A binder for this site on a plasmid transfer protein from Enterobacteriaceae has to satisfy two kinds of surface at once. One is helical, mixing aromatic rings with polar side chains, and the other is made of loops in which nonpolar groups lie among positive charges. A 90-residue minibinder meets them mainly with its second and fourth helices.

Target sequence: MNPIITNHQETVIANSVRYIELLKLEASKVLDGYWAAWKARNQLISQNTYANGGRFIPGRYAPVLQKVGSSQKLTIVWKDFSPRFKNKVEHYGVVVKPKLGGYSVSCFKKALDWELEMIQETENKIKPIRELLTECHQRKLADIKRLEKLKRLL

Starting binder: SLSVKEQLEGKMSGEQYLLIYKIVVQILDDLIDEIDIEKYTLEELKNKLLKLGEKEVKKIFKEFSEEEQNFIFNFYAHAVEEFIDELEAQ

Modelled complex:
Amino acid sequence: MNPIITNHQETVIANSVRYIELLKLEASKVLDGYWAAWKARNQLISQNTYANGGRFIPGRYAPVLQKVGSSQKLTIVWKDFSPRFKNKVEHYGVVVKPKLGGYSVSCFKKALDWELEMIQETENKIKPIRELLTECHQRKLADIKRLEKLKRLL
Amino acid sequence: SLSVKEQLEGKMSGEQYLLIYKIVVQILDDLIDEIDIEKYTLEELKNKLLKLGEKEVKKIFKEFSEEEQNFIFNFYAHAVEEFIDELEAQ
Repeated sequence: MNPIITNHQETVIANSVRYIELLKLEASKVLDGYWAAWKARNQLISQNTYANGGRFIPGRYAPVLQKVGSSQKLTIVWKDFSPRFKNKVEHYGVVVKPKLGGYSVSCFKKALDWELEMIQETENKIKPIRELLTECHQRKLADIKRLEKLKRLL
Repeated sequence: SLSVKEQLEGKMSGEQYLLIYKIVVQILDDLIDEIDIEKYTLEELKNKLLKLGEKEVKKIFKEFSEEEQNFIFNFYAHAVEEFIDELEAQ
């Protein structure tokens, strides 16, 4: 076995892992911006609801970083946080399923008008990050397979 | 055991909010399990859940400011309203 060949492949994989971590940090900044604005708007609505004697109806959608599938791909999904009581797992938000071509206005049917504007602005920022996360994850998996093949030959 | 504020320390802003939301929904779920909901009209049940939930929110989030506790309670109250609506639709 030539350890230089396997060590190089391990370094390539480690660099992909590091780049995914950087993409995660960049996504987190965008998500934190949305969550902060979303919280502030819900606080304003909450205060106004008390003053007007109405029913508090908060925004329902927020984006999260999530690992999906057996490969544990890191991605960014939108969740619907409307309360649900038929299944306790659904109390913590249900993943909004994207339509053909990704997330669009029609994916967020319950969104308040102010919320929909924030969703669109935020999705414009996170879509390229999501694409890079997917691309880098696929490259990492291919390099892991290559390393496993090399180790079996040697 | 760790307080809610200690559990939130070091987490990203989104993760903090998700934990608070999870706790709020769990409070309601636990109260529904404890209360014989069939003994009450929907209005009585709503008022009882709001009163008990306010007590639980103040207890669990005691290290938070009163303003923060009230905001968190409003999310709990929203969850109560949605639960009552679901019962009414049945």

All structures and binding effects described here are computed, not measured. Each trial is compared with the parent, the best design up to that point, and residues belong to the binder unless assigned to the target.

The first trial combines S13V and D29N, for a predicted gain. In helix 2, Ser13 lay against target Asp32, whereas valine meets target Trp35, a suitable partner for a nonpolar group. Asn29 settles against target Lys88, which the aspartate only grazed. Either replacement could be responsible, and both enter the parent.

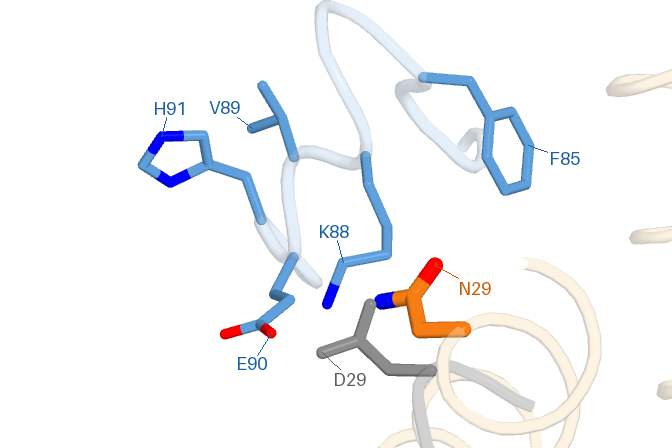
D29N near target Lys88 and Val89, with the old side chain gray, the new one orange and target residues blue. Here and below, any dashes link polar atoms that lie close in one sampled model; a bond that most other predictions lack is treated as absent in the text.

M12F with E81D is strongly disfavored by the calculation. In the parent, the loop residue Met12 touches target Asp32, and Glu81 in helix 4 rests on target Arg55. A rigid ring may fit poorly, or the shorter acid may lack reach, but the variant cannot be placed reliably enough to tell.

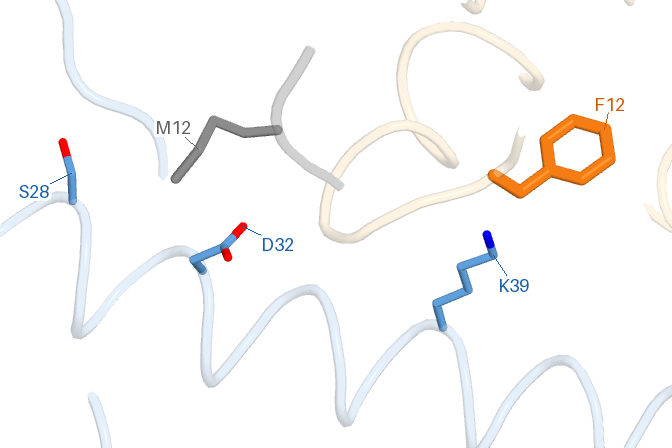
M12F, overlaid on the parent's pose, near target Ser28, Asp32 and Lys39.

Pairing L28K with E81Q gives a large predicted loss. Leu28 in helix 2 made a nonpolar contact with target Phe85. Lysine brings a charge there, while glutamine removes one beside target Arg55. Both could be unwelcome near positively charged loops, though the new arrangement is uncertain.

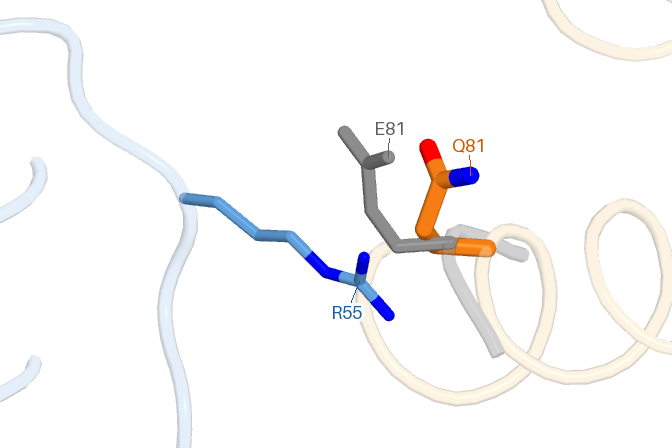
E81Q beside target Arg55.

With Y17S and F71V, predicted binding is much weaker. Tyr17 in helix 2 covered target Trp35, Trp38 and Lys39, while Phe71 in helix 4 lay along target Asn42, Gln43 and Ser46. No dependable complex emerges, plausibly because small side chains cannot fill the space the rings occupied.

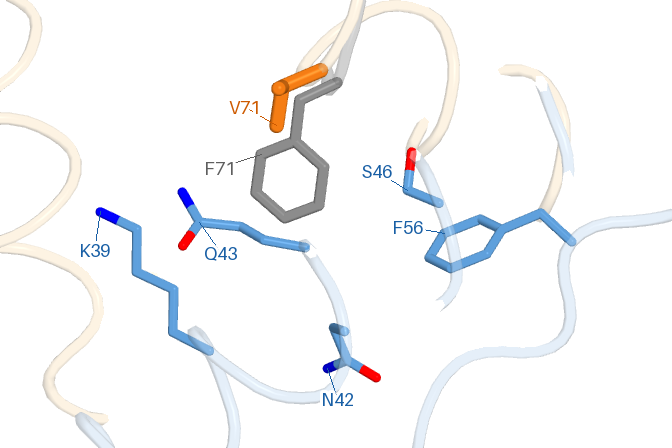
F71V, overlaid on the parent's pose, near target Asn42, Gln43 and Ser46.

D33Q alone leaves predicted binding about the same and is not kept. Asp33 in helix 2 formed a salt bridge with target Lys88, which glutamine hardly reaches; elsewhere, His78 picks up target Pro83. The bridge may be worth little, as is common for ion pairs competing with water.

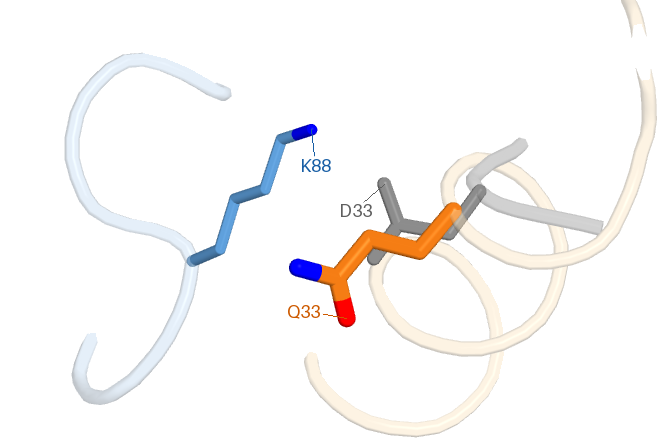
D33Q beside target Lys88.

L18R outperforms the parent in silico and is carried forward. Leu18 in helix 2 touched target Phe81, and arginine keeps that contact while extending to target Trp35 and Val64. His78 also gains target Pro83. The longer side chain's reach appears to outweigh the cost of a positive charge near target Lys79.

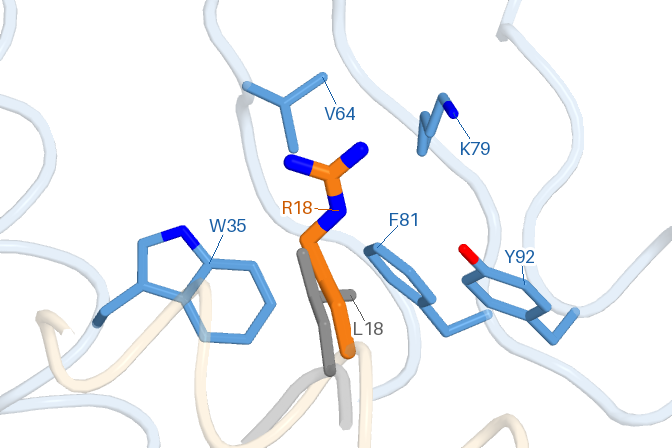
L18R among target Trp35, Val64, Lys79 and Phe81.

F71Y plus E81R is predicted to bind far worse. Tyrosine adds a hydroxyl to the ring lying on target Asn42, Gln43 and Ser46, and Arg81 puts a like charge where glutamate met target Arg55. Crowding and repulsion are both plausible, with no trustworthy structure to separate them.

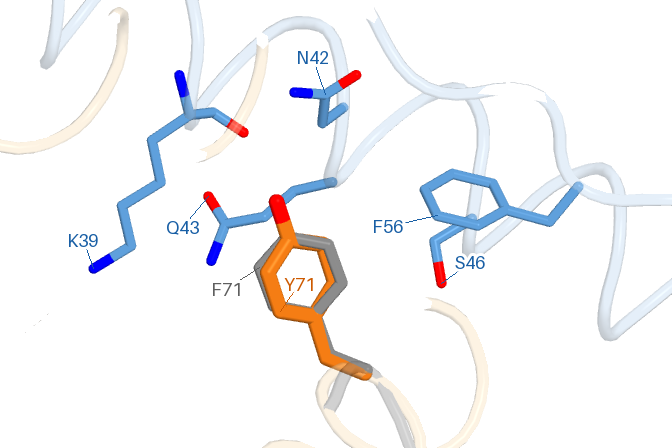
F71Y, overlaid on the parent's pose, near target Asn42, Gln43 and Ser46.

The calculation heavily disfavors G14Y with H78I. Gly14 in helix 2 just brushed target Trp35, so there may be no room for tyrosine. His78 in helix 4 touched target Pro58 and Pro83 and hydrogen-bonded to the backbone of target Phe56, which an isoleucine side chain cannot do. The variant's own contacts are unresolved.

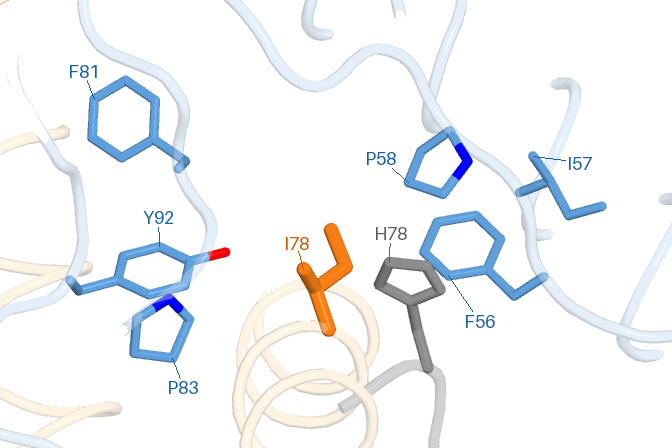
H78I near target Phe56, Pro58 and Pro83.

M12Q and E81P together underperform by a wide margin in silico. Glutamine is more polar than the methionine that lay on target Ser28 and Asp32, while proline removes the acid beside target Arg55 and may distort helix 4. Without a credible binding geometry, neither can be singled out.

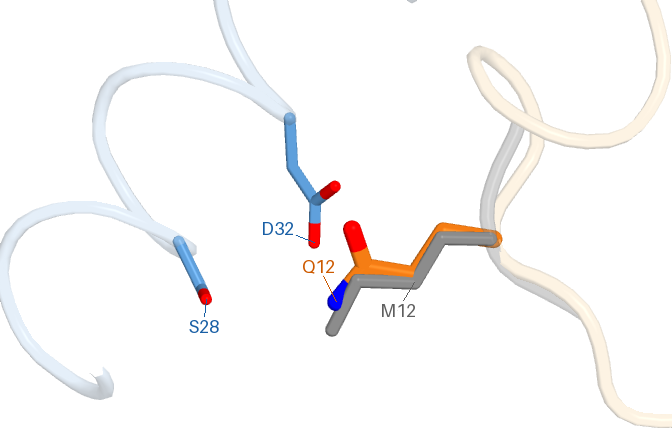
M12Q, overlaid on the parent's pose, near target Ser28 and Asp32.

On its own, H78L brings a predicted loss. Leucine retains the contacts with target Pro58 and Pro83 but gives up the hydrogen bond to the backbone of target Phe56. That bond, or histidine's flat shape, may be what is missed.

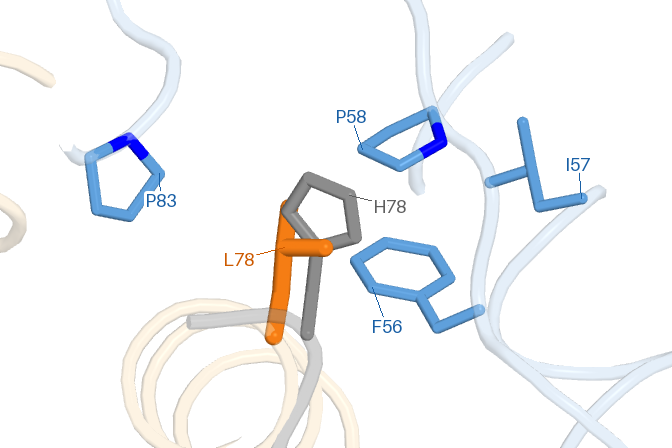
H78L near target Phe56, Pro58 and Pro83.

V57I with H78F comes out roughly level in the calculation, and the parent stays. Position 57 in helix 3 has no lasting target contact with either side chain. Phe78 also lacks the hydrogen bond, yet touches target Pro58, Arg60 and Pro83. Unless Ile57 is compensating, a flat ring seems to suit this spot better than leucine.

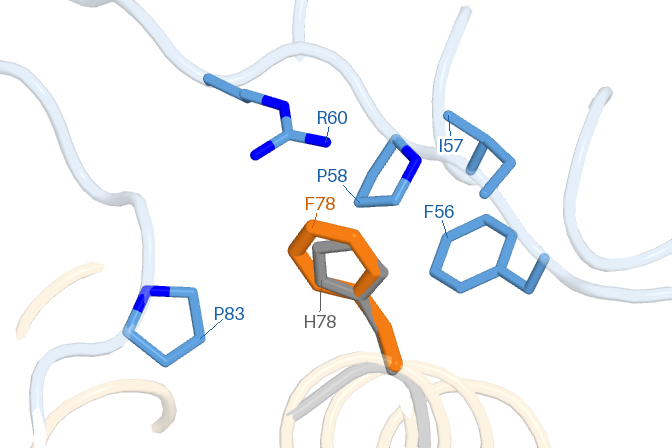
H78F near target Pro58, Arg60 and Pro83.

Y21R combined with F83D makes predicted binding far weaker. Tyr21 in helix 2 lay against target Trp38 and Phe81, and Phe83 in helix 4 against target Phe85. Charged groups are costly to bury against these rings, which may explain why no convincing complex is found.

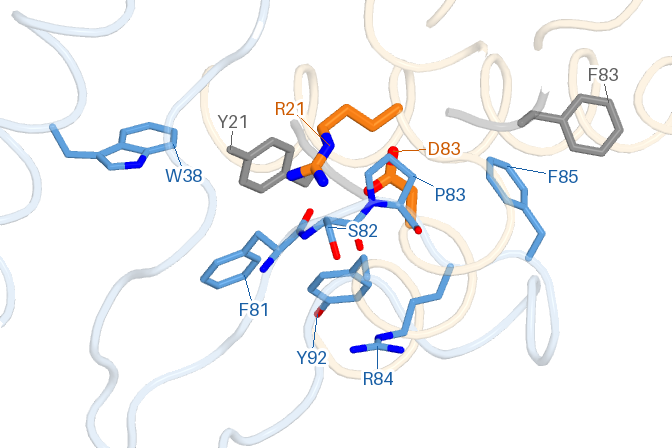
F83D and Y21R, overlaid on the parent's pose, near target Trp38, Phe81 and Phe85.

M12S and E82P produce a large predicted gain, and both join the parent. Serine gives up most of methionine's contact with target Ser28 and Asp32. In helix 4, Pro82 forfeits glutamate's salt bridge to target Arg55, keeps target Pro83 and adds target Arg84.

The changes spread along helix 2. Tyr17 gains a hydrogen bond to target Asn42, Tyr21 shifts from target Phe81 to target His91, and Leu28 reaches target Val89, while Arg18 and Lys22 lose target Val64 and Tyr92, respectively. Proline often strains a helix, but this pair may let the interface settle differently. Neither replacement is tested alone.

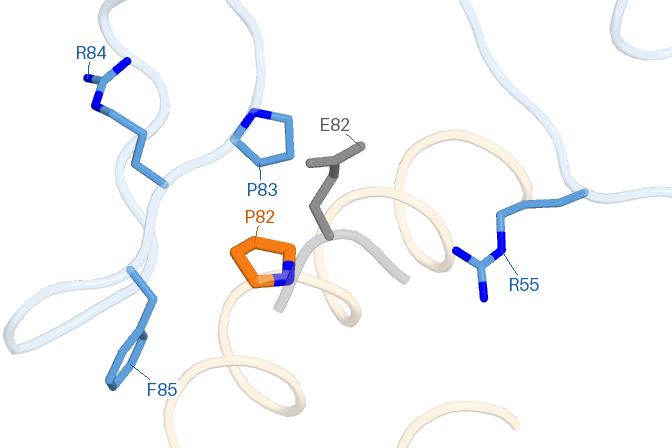
E82P near target Arg55, Pro83 and Arg84.

E86Y is predicted to bind worse. Like the glutamate in helix 4, tyrosine touches target Phe85, and it adds a hydrogen bond to the backbone of target Lys86. Tyr21 gains one to the backbone of target Phe81, while Phe71 loses target Lys39. These contacts do not readily explain the outcome.

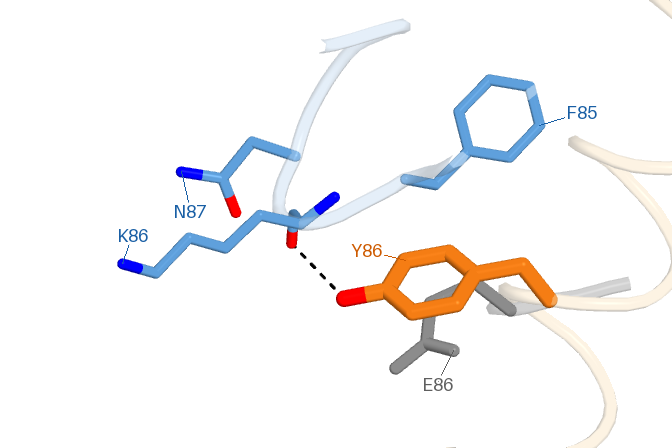
E86Y near target Phe85, Lys86 and Asn87.

For R18H with N70D, the result is a large predicted loss. His18 keeps target Phe81 but loses target Trp35, and Asp70 in helix 4 touches target Tyr50 as asparagine did. Phe71 loses target Lys39, although Val25 gains target Glu90 and His78 bonds to the backbone of target Phe56. Shorter reach at 18 or the new charge at 70 could be the cause.

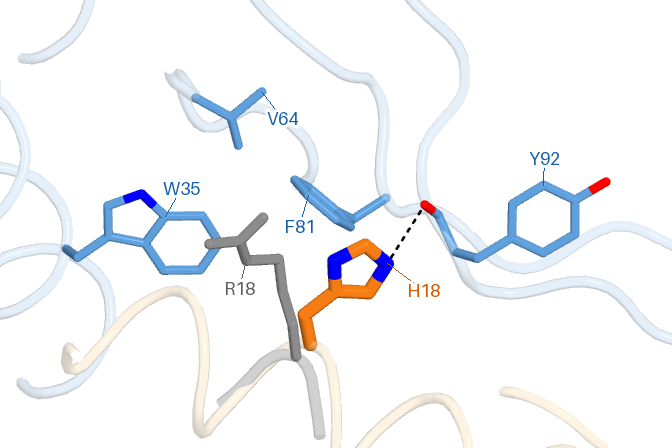
R18H among target Trp35, Val64 and Phe81.

Q26E is favored by the calculation and is kept. Neither side chain at this helix 2 position makes a persistent target contact, and Val13 loses target Lys39, so the contacts offer no explanation. Longer-range attraction to the target's positive loops is one possibility.

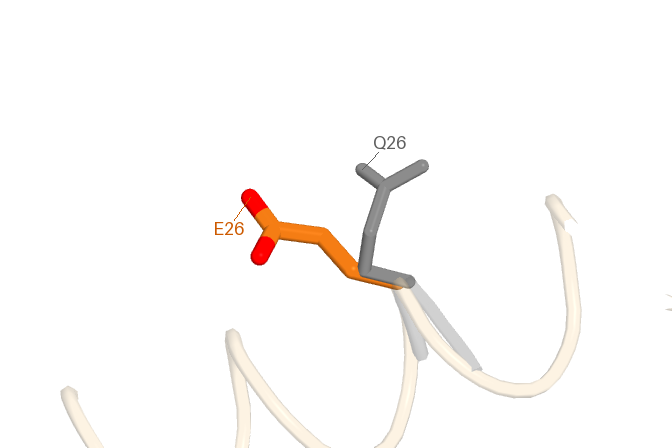
Q26E, with no target residue close enough to be drawn.

F71H greatly underperforms in silico. Histidine stays against target Asn42 and Gln43 and hydrogen-bonds to target Ser46, but loses phenylalanine's contact with target Lys39. Tyr17 loses its bond to target Asn42, and Tyr21 and Lys22 leave target His91, while Glu81 gains a salt bridge to target Arg55. The smaller, more polar ring seems to support the wider interface less well.

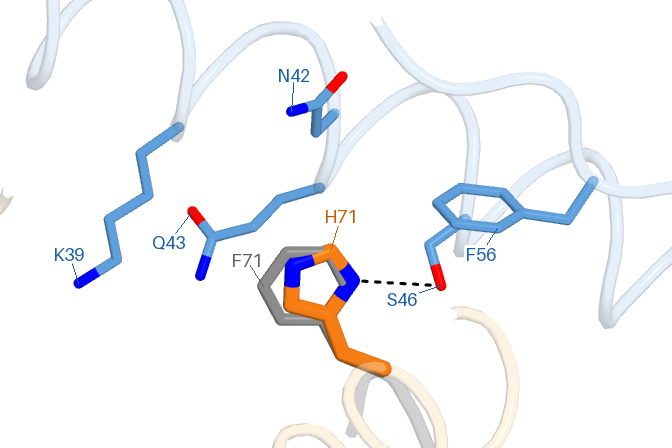
F71H near target Lys39, Asn42, Gln43 and Ser46.

The best design overall carries M12S, S13V, L18R, Q26E, D29N and E82P. It is predicted to bind far better than the start, and its interface is modelled with confidence.

Final binder: SLSVKEQLEGKSVGEQYRLIYKIVVEILNDLIDEIDIEKYTLEELKNKLLKLGEKEVKKIFKEFSEEEQNFIFNFYAHAVEPFIDELEAQ

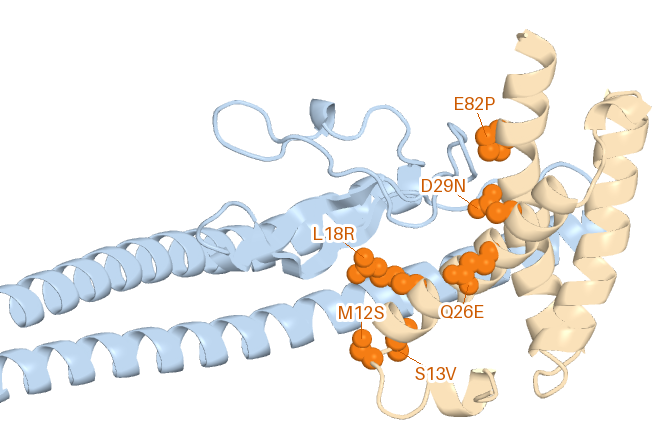
The whole final complex, with the target pale blue, the binder pale orange and side chains that differ from the start as orange spheres.

Against the target's helical surface, the predictions favor broad side-chain coverage: Tyr17 across target Trp35, Trp38 and Lys39, a long arginine at 18 spanning target Trp35 and Phe81, and phenylalanine at 71 along target Lys39 to Ser46. Single replacements support the choices at 18 and 71. Val13 adds nonpolar contact, while Glu67 and Asn74 hydrogen-bond to target Gln47 and Ser46.

Against the loops, they favor mostly rings and other uncharged groups: Tyr21 at target His91, Val25, Leu28 and Asn29 around target Val89, Phe75 and a flat ring at 78 on target Pro58, and Phe83 on target Phe85. Pro82 is favored in company with Ser12, as is an acid at 26, outside the direct interface.

The predictions argue against histidine at 71, leucine at 78 and tyrosine at 86. Paired trials also caution, less specifically, against shrinking the aromatic residues, putting charges at 21, 28 or 83, and replacing Glu81. An extra hydrogen bond or salt bridge is no assurance of stronger predicted binding at this site.